Engineer: The target is a PadR family transcriptional regulator from Stappiaceae: MKDGVASSDSIQVQLKKGALELCVLAMLSRKESYAYEISSALAEAVGIGESTIYPLMRRMQKEGLVKSRLVESSNGPSRKYYTLTHAGRQRLEQQTRDWRAFMTSVNHILGDSR

The starting nanobody, numbered sequentially along the chain, is: EVQLVESGGGLVQAGDSLRLSCTASGRTRSILAVAWFRQAPGKEREFVSVIDVVDGDTDYADSVRGRFSISADSAKNTVYLQMNSLKPEDTAVYYCAVSREYDYDTVPLPEEYEHWGQGTQVTVSS

Co-folded model of the target and the binder:
Amino acid sequence: MKDGVASSDSIQVQLKKGALELCVLAMLSRKESYAYEISSALAEAVGIGESTIYPLMRRMQKEGLVKSRLVESSNGPSRKYYTLTHAGRQRLEQQTRDWRAFMTSVNHILGDSR
Amino acid sequence: EVQLVESGGGLVQAGDSLRLSCTASGRTRSILAVAWFRQAPGKEREFVSVIDVVDGDTDYADSVRGRFSISADSAKNTVYLQMNSLKPEDTAVYYCAVSREYDYDTVPLPEEYEHWGQGTQVTVSS
């Protein structure tokens, strides 16, 4: 099967990646989480998997948007647990505003197409 | 409970190198960040270097960047501070400290660290 479906899937992945940081920030604003919990939720909701989420978490940590705590597990390796920093909450507010403005503009250009 | 033992301090001349070690024992599975702080007589403890022992990422105070290097040997539960091109102003008691938390965007503060070693004296003569 070789058609525009594969190209359409690639475009869809690019669109999803553009909002991933916002999605992670929003999730962490509601509940502190392990990376695997974020990955599971985003895989279910938007089809984005571990190969994308773990590098994103490291980048967000290095940018100071989240901080981490190592939590012991009785049945496996210790795992990083993430919370938003003040900067992360500010980024969430800014990105939420920008995303909604962009969506409004795009939807206006697209019109009421059916 | 975590115990930290620093070693490797001593008296050296300006321009020399020295390597400090910090070995952790006890409940070490929750250690995320290992930092070196130093305290010169009459001054407050100041940040020197830190390593995230899970991801291997490091940071340094500007005064030591390019001269000092931090590394970890997880098999030995040991963190090293390699100090090159030592200056008289590096003279201090050097402490290692550990935390289960780490925020990459902020300069580590002593009050953020949960357990501390006893310190090792480094003296750099001119």

Analyst: All structures and binding outcomes here are predictions, with no measurements behind them.

Engineer: Is the nanobody a worse binder after p.Ser30Leu, p.Ile31Tyr, p.Asp57Pro and p.Asp105Ser?

Analyst: Yes, it is predicted to bind worse, and its placement is uncertain. Proline cannot make Asp57's salt bridges to target Arg58 and Lys62, which may matter, but no swap is isolated. The starting design remains the parent, our best so far.

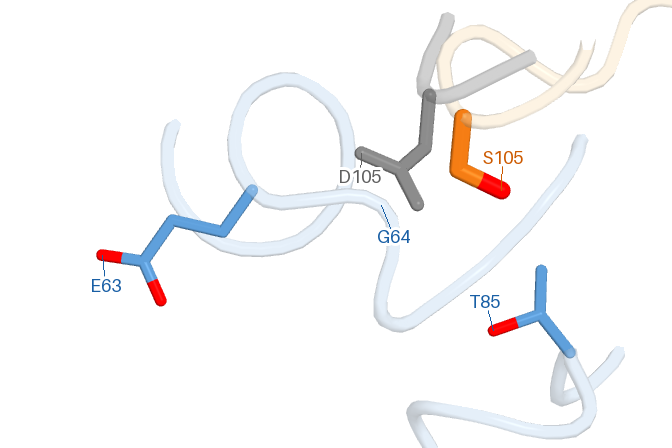
Binder p.Asp105Ser beside target Glu63, Gly64 and Thr85, with the old side chain gray, the new one orange and target residues blue. Throughout, dashed lines are the polar contacts of just the one model drawn; the text goes by what most predictions agree on, which may be fewer bonds.

Engineer: Do p.Leu109Tyr and p.Glu111Ser make it better?

Analyst: Yes, far better in the prediction. Neither CDR3 position holds a target contact before or after, so the effect may be indirect. Binder Leu32 gains packing against target Leu70 and Lys80, and binder Tyr102 replaces Tyr104 against target Gln61. This mutant becomes the parent.

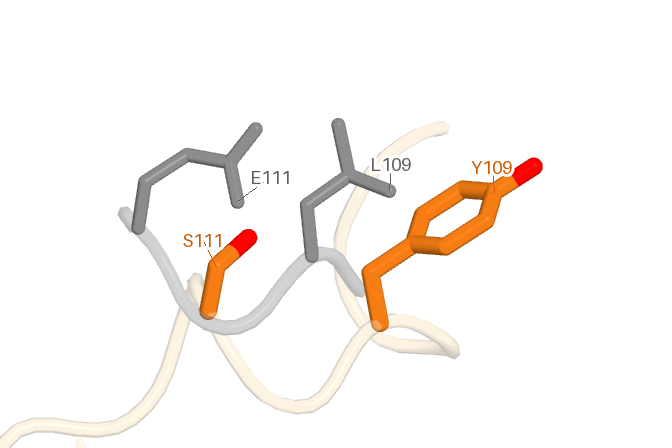
Binder p.Leu109Tyr and p.Glu111Ser, with no target residue close enough to draw.

Engineer: Is binding preserved, improved or reduced following p.Asp105Asn?

Analyst: Improved, as modelled. In the parent, this CDR3 aspartate has no lasting contact, whereas asparagine hydrogen-bonds to the backbone of target Gly64. Its amide can donate a hydrogen bond, unlike a carboxylate, which probably explains the gain. The swap is kept.

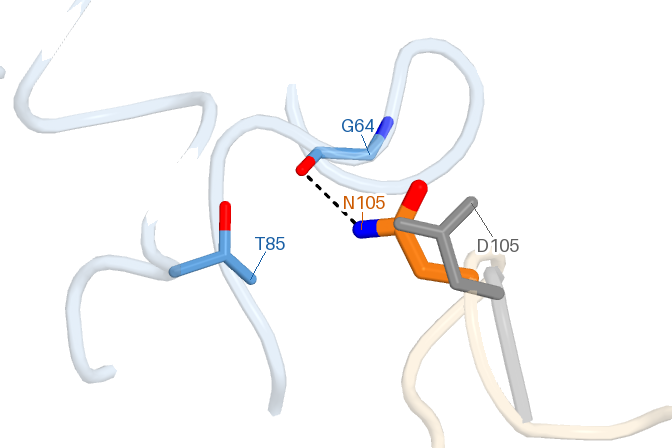
Binder p.Asp105Asn beside target Gly64 and Thr85.

Engineer: Would p.Arg100Thr make it better?

Analyst: Probably not; predicted binding looks unchanged. Threonine gives up arginine's packing against target Arg69 but keeps the backbone hydrogen bond with target Leu70, suggesting the main chain matters more here. The parent stays.

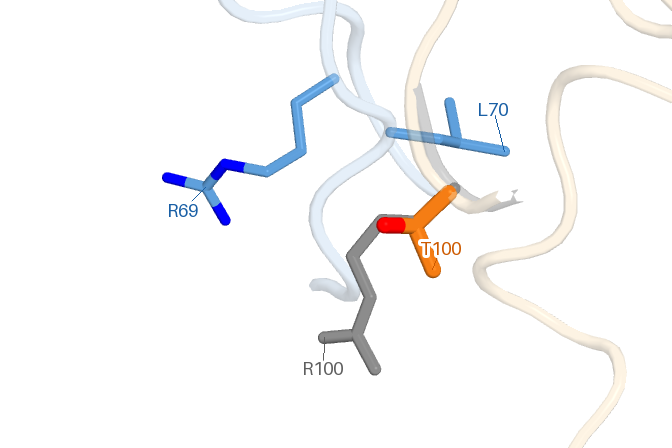
Binder p.Arg100Thr beside target Arg69 and Leu70.

Engineer: Is it worse after p.Ile31Val, p.Asp55Glu, p.Arg100Lys and p.Glu101Pro?

Analyst: Yes, far worse by prediction, with no reliable docking. Binder Asp55 engages target Arg58 and Lys80, and glutamate may overreach. Proline could also distort CDR3 where it pairs with the target's strand. The causes can't be separated.

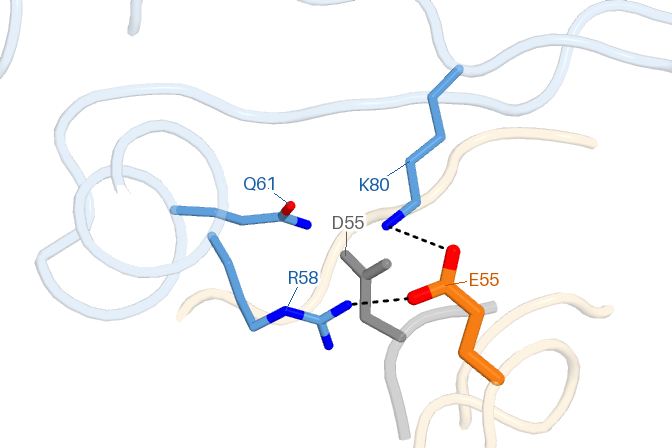
Binder p.Asp55Glu beside target Arg58, Gln61 and Lys80.

Engineer: Do p.Val54Thr and p.Arg100Lys make it better?

Analyst: No, worse in the model. In CDR2, threonine still meets target Leu70, but trades valine's packing against target Lys80 for a hydrogen bond. Lysine loses target Arg69, as threonine did harmlessly at position 100, so I suspect position 54.

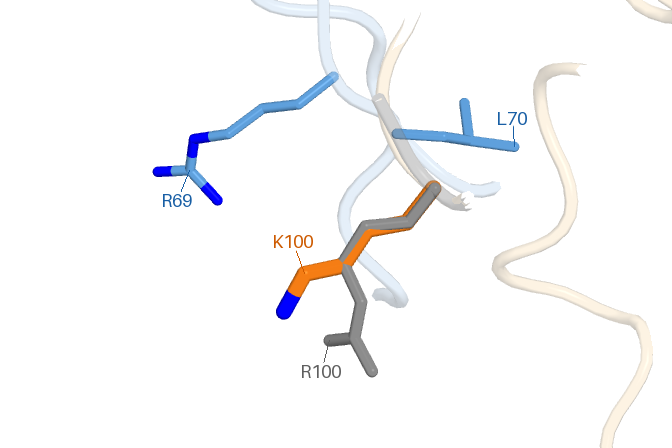
Binder p.Arg100Lys beside target Arg69 and Leu70.

Engineer: How does binding fare following p.Arg29Leu, p.Leu32Trp, p.Tyr102Met and p.Tyr104Glu?

Analyst: It is predicted to fall sharply, and no trustworthy complex emerges. Leucine cannot reproduce the hydrogen bonds from CDR1's Arg29 side chain to the target backbone at Ser73 and Gly76. Tryptophan may crowd Leu32's site, and both tyrosines' rings leave the interface. Any of these could contribute.

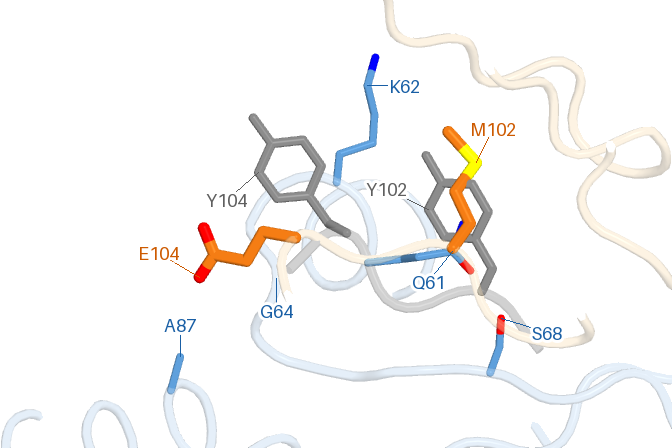
Binder p.Tyr104Glu and p.Tyr102Met laid onto the parent's pose, near target Gln61, Lys62, Gly64, Ser68 and Ala87.

Engineer: Would p.Ser30Asn, p.Ile31Phe, p.Arg100Phe and p.Tyr102Asp help?

Analyst: Probably not; the prediction is far worse and the binding mode unresolved. Binder Tyr102 rests against target Gln61 and pairs its backbone with target Ser68. Aspartate lacks the ring and suits strands poorly, though the other swaps may share the blame.

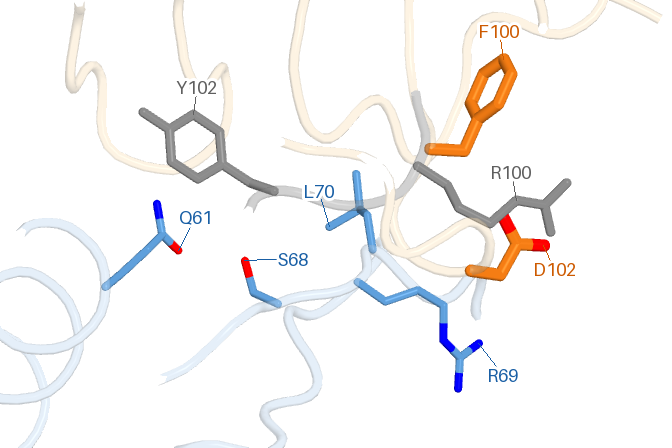
Binder p.Tyr102Asp and p.Arg100Phe laid onto the parent's pose, near target Gln61, Ser68, Arg69 and Leu70.

Engineer: Is it worse after p.Val54Ser alone?

Analyst: Yes, predicted binding is far worse. Serine hydrogen-bonds to target Lys80 but loses valine's packing against both that residue and Leu70. Binder Asp55 and Asp57 also let go of target Arg58. Nonpolar contact seems to count most here, which fits the milder loss in the mutant carrying Thr54, with its methyl group.

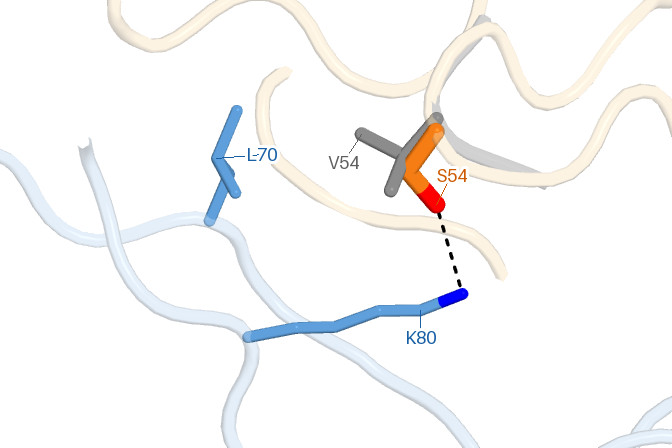
Binder p.Val54Ser beside target Leu70 and Lys80.

Engineer: Does p.Leu32Phe make it better?

Analyst: No, it is computed to be worse. Like leucine, this CDR1 ring lies against target Ser68, Arg69, Leu70 and Lys80. Binder Glu101 gains a salt bridge to target Lys67, but binder Asp52 loses its bridge to target Lys80. The extra bulk may disturb that pairing.

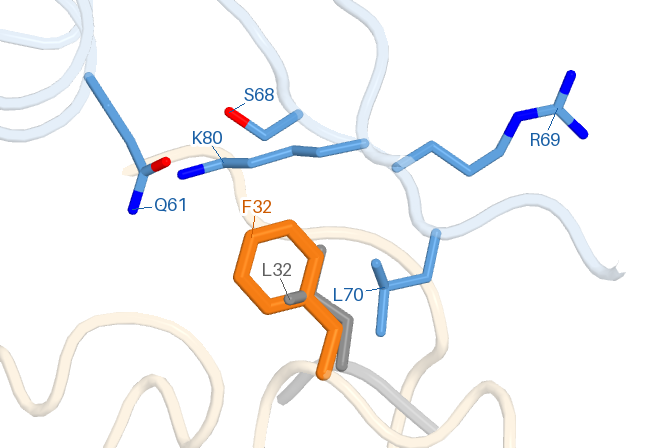
Binder p.Leu32Phe beside target Gln61, Ser68, Arg69, Leu70 and Lys80.

Engineer: What happens to binding following p.Leu32Asn, p.Val54Leu, p.Tyr102Asp and p.Asn105Gln?

Analyst: It is greatly reduced in the prediction, with no dependable placement. Both binder residues covering target Leu70 and Lys80 change, one turning polar and the other growing. Glutamine may also overshoot target Gly64, but no single cause is established.

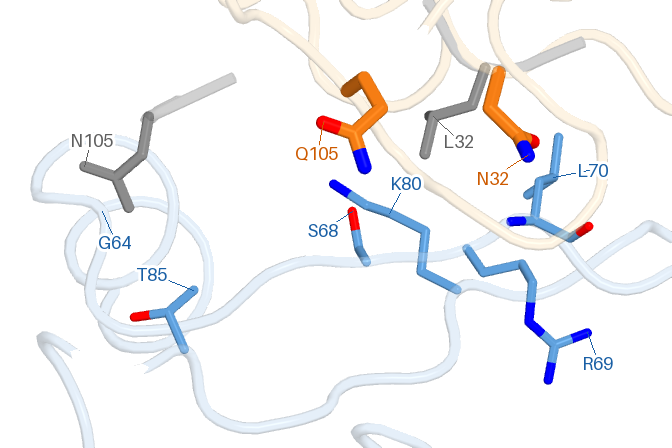
Binder p.Leu32Asn and p.Asn105Gln laid onto the parent's pose, near target Gly64, Ser68, Arg69, Leu70, Lys80 and Thr85.

Engineer: Would p.Asp52Ser make it better?

Analyst: Probably not; it looks far worse in the model. This CDR2 aspartate hydrogen-bonds to target Gln61 and forms a salt bridge with target Lys80, while the shorter, neutral serine holds neither. Binder Leu32 and Val54 lose Lys80 too, so Asp52 may position the lysine for them.

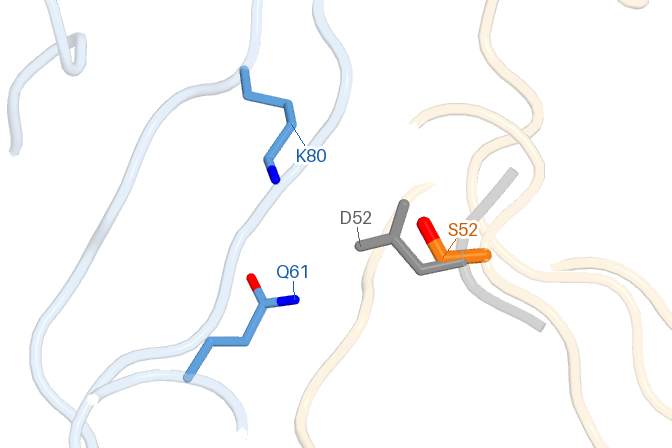
Binder p.Asp52Ser beside target Gln61 and Lys80.

Engineer: Is it worse after p.Arg100Thr, p.Tyr104His, p.Pro108Ser and p.Glu114Asp?

Analyst: No, it is predicted to bind better. Histidine rests against target Lys62, whereas tyrosine lay against Gly64, and binder Glu101 gains packing and a salt bridge with target Lys67. Binder positions 108 and 114 remain out of contact. Thr100 was neutral alone, and the credit can't be assigned. All four swaps enter the parent.

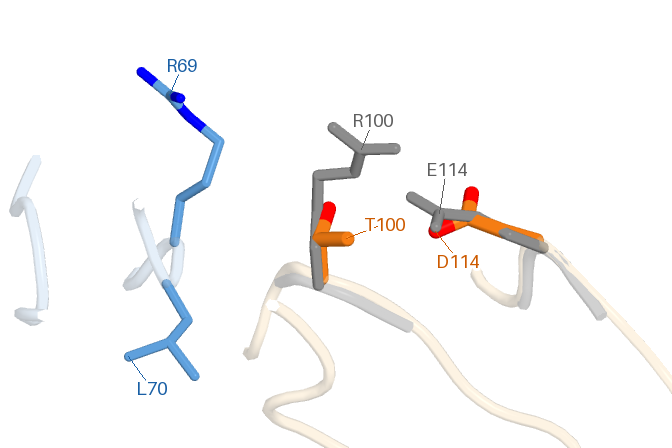
Binder p.Arg100Thr and p.Glu114Asp, with target Arg69 and Leu70.

Engineer: Do p.Ser30Ala and p.Leu32Thr make it better?

Analyst: No, far worse by prediction. Binder position 30 only grazes the target either way. Thr32 hydrogen-bonds to the backbone of target Leu70 but loses leucine's broad packing, and binder Thr100 loses its own bond to Leu70. Position 32 is the likelier cause.

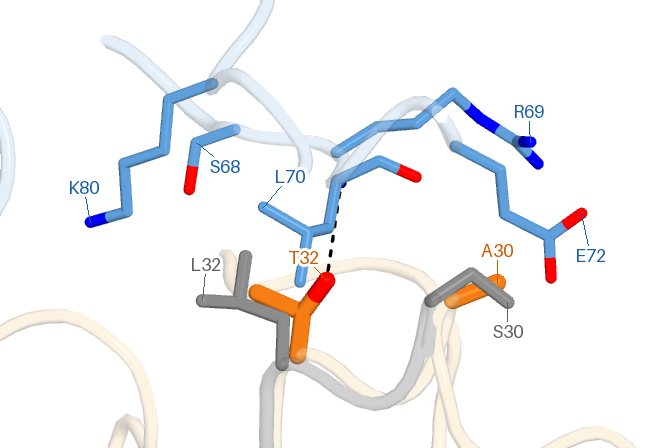
Binder p.Leu32Thr and p.Ser30Ala beside target Ser68, Arg69, Leu70, Glu72 and Lys80.

Engineer: Is binding preserved, improved or reduced following p.Asp55Gly?

Analyst: Heavily reduced, as predicted, and the pose becomes uncertain. Glycine has no side chain to lie against target Arg58 or pair with target Lys80, and it may loosen CDR2. This lone swap suggests Asp55 is an anchor.

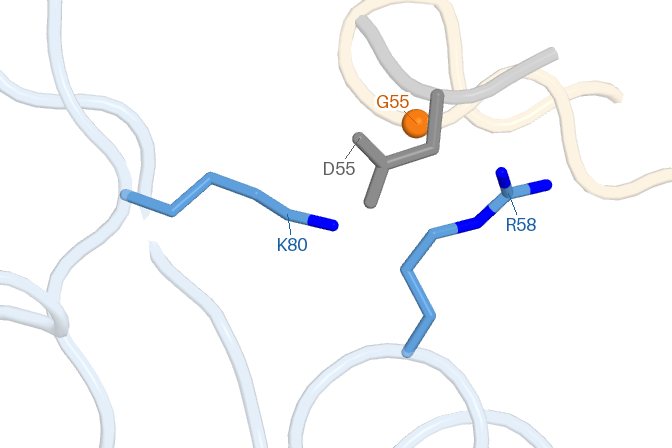
Binder p.Asp55Gly laid onto the parent's pose, near target Arg58 and Lys80.

Engineer: Would p.Ser30Arg, p.Ile31Asp, p.Thr58Val and p.Asn105Phe help?

Analyst: Probably not; modelled binding is far worse. Phe105 lies against target Gly64 and Ala87 but lacks asparagine's hydrogen bond. Arg30 meets target Glu72, while binder Arg29 loses Glu72, Gly76 and Ser78 on that target loop. The new contacts apparently don't repay the losses.

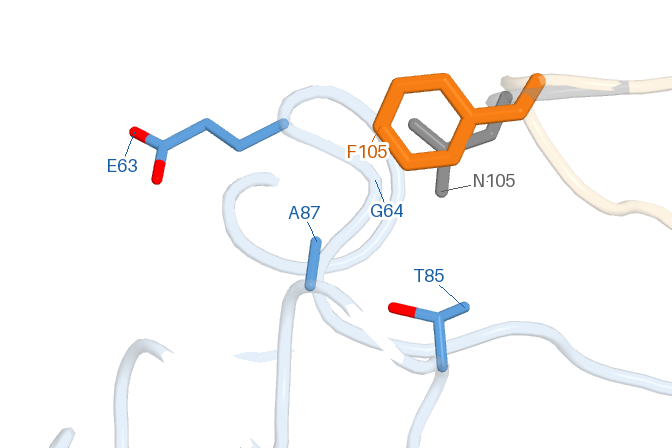
Binder p.Asn105Phe beside target Glu63, Gly64, Thr85 and Ala87.

Engineer: Is it worse after p.Ser30His, p.Asp55Glu, p.Asp57Gln and p.Tyr102Asn?

Analyst: Yes, far worse in the prediction, without a convincing complex. Glutamine removes the charge pairing binder Asp57 with target Arg58, Glu55 lengthens an apparent anchor, and Asn102 offers target Gln61 no ring. Their shares are unknown.

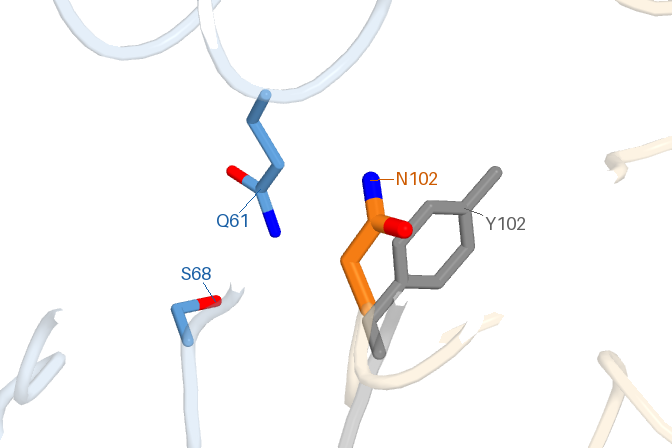
Binder p.Tyr102Asn beside target Gln61 and Ser68.

Engineer: Do p.Asp52Pro, p.Asp57Tyr, p.Tyr102Ala and p.Asn105Pro make it better?

Analyst: No, it is computed to be far worse and can't be placed reliably. The swaps remove acids facing target Lys80 and Arg58, the ring against target Gln61 and the amide reaching target Gly64. Given the Ser52 mutant, losing Asp52 might be enough.

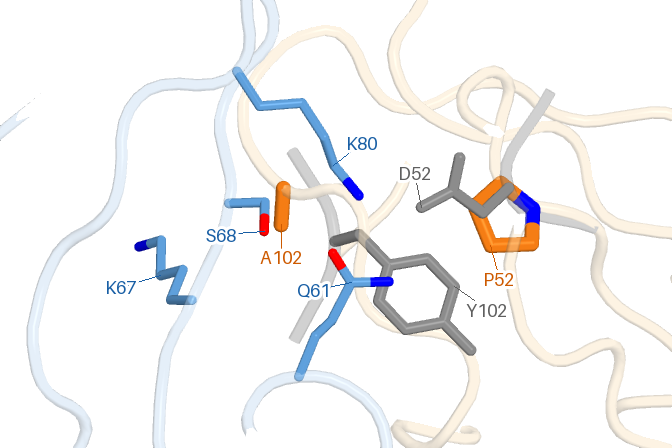
Binder p.Tyr102Ala and p.Asp52Pro laid onto the parent's pose, near target Gln61, Lys67, Ser68 and Lys80.

Engineer: Is binding preserved, improved or reduced following p.Asp55Leu and p.Asn105Ser?

Analyst: Predicted binding is greatly reduced, again with no settled pose. Leucine roughly matches aspartate's shape but cannot form a salt bridge with target Lys80, and serine may fall short of target Gly64. Either could contribute.

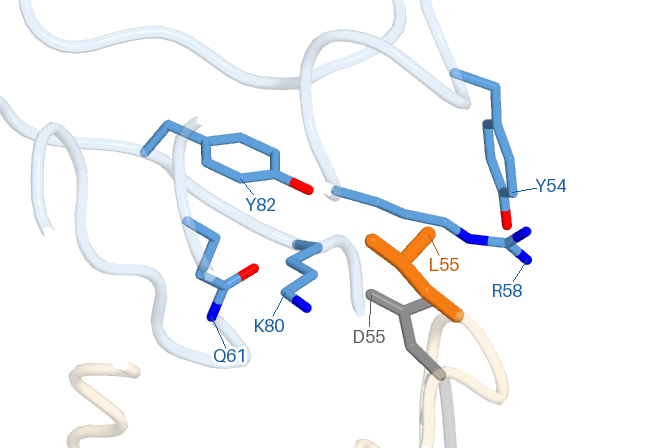
Binder p.Asp55Leu beside target Tyr54, Arg58, Gln61, Lys80 and Tyr82.

Engineer: Which design is best overall?

Analyst: The one carrying p.Arg100Thr, p.Tyr104His, p.Asp105Asn, p.Pro108Ser, p.Leu109Tyr, p.Glu111Ser and p.Glu114Asp, all in CDR3. It has a confidently modelled interface and is predicted to bind far better than the start. Its sequence is: EVQLVESGGGLVQAGDSLRLSCTASGRTRSILAVAWFRQAPGKEREFVSVIDVVDGDTDYADSVRGRFSISADSAKNTVYLQMNSLKPEDTAVYYCAVSTEYDHNTVSYPSEYDHWGQGTQVTVSS

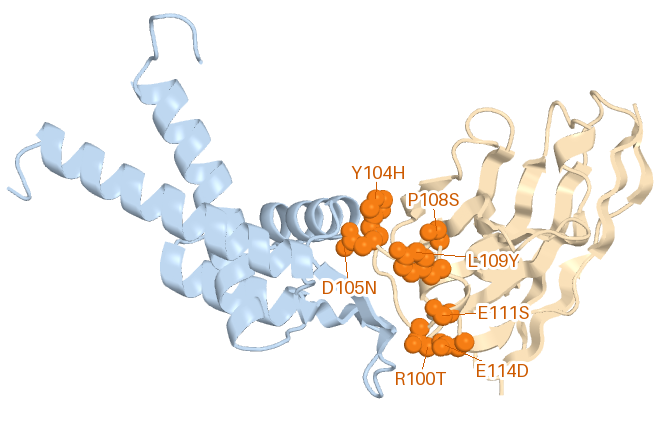
The final complex, with the target pale blue, the binder pale orange and side chains that differ from the start as orange spheres.

Engineer: So what does this target want from a binder?

Analyst: The predictions favor aspartates at binder positions 52 and 55 for target Lys80, with Asp55 and Asp57 engaging target Arg58. Beside them, they favor modest nonpolar side chains, Leu32 and Val54, over target Leu70 and Lys80.

In CDR3, the favored design pairs its backbone at positions 100 and 102 with target Leu70 and Ser68, and uses Asn105's amide to reach target Gly64. It also sets binder Glu101 against target Lys67, Tyr102 against target Gln61, His104 against target Lys62 and Arg29 against the target's Glu72 loop, though none of these is tested alone. CDR3 positions away from the contact surface seem worth varying.

The predictions argue against removing the CDR2 acids, enlarging position 32, or trading the packing at 32 and 54 for a hydrogen bond.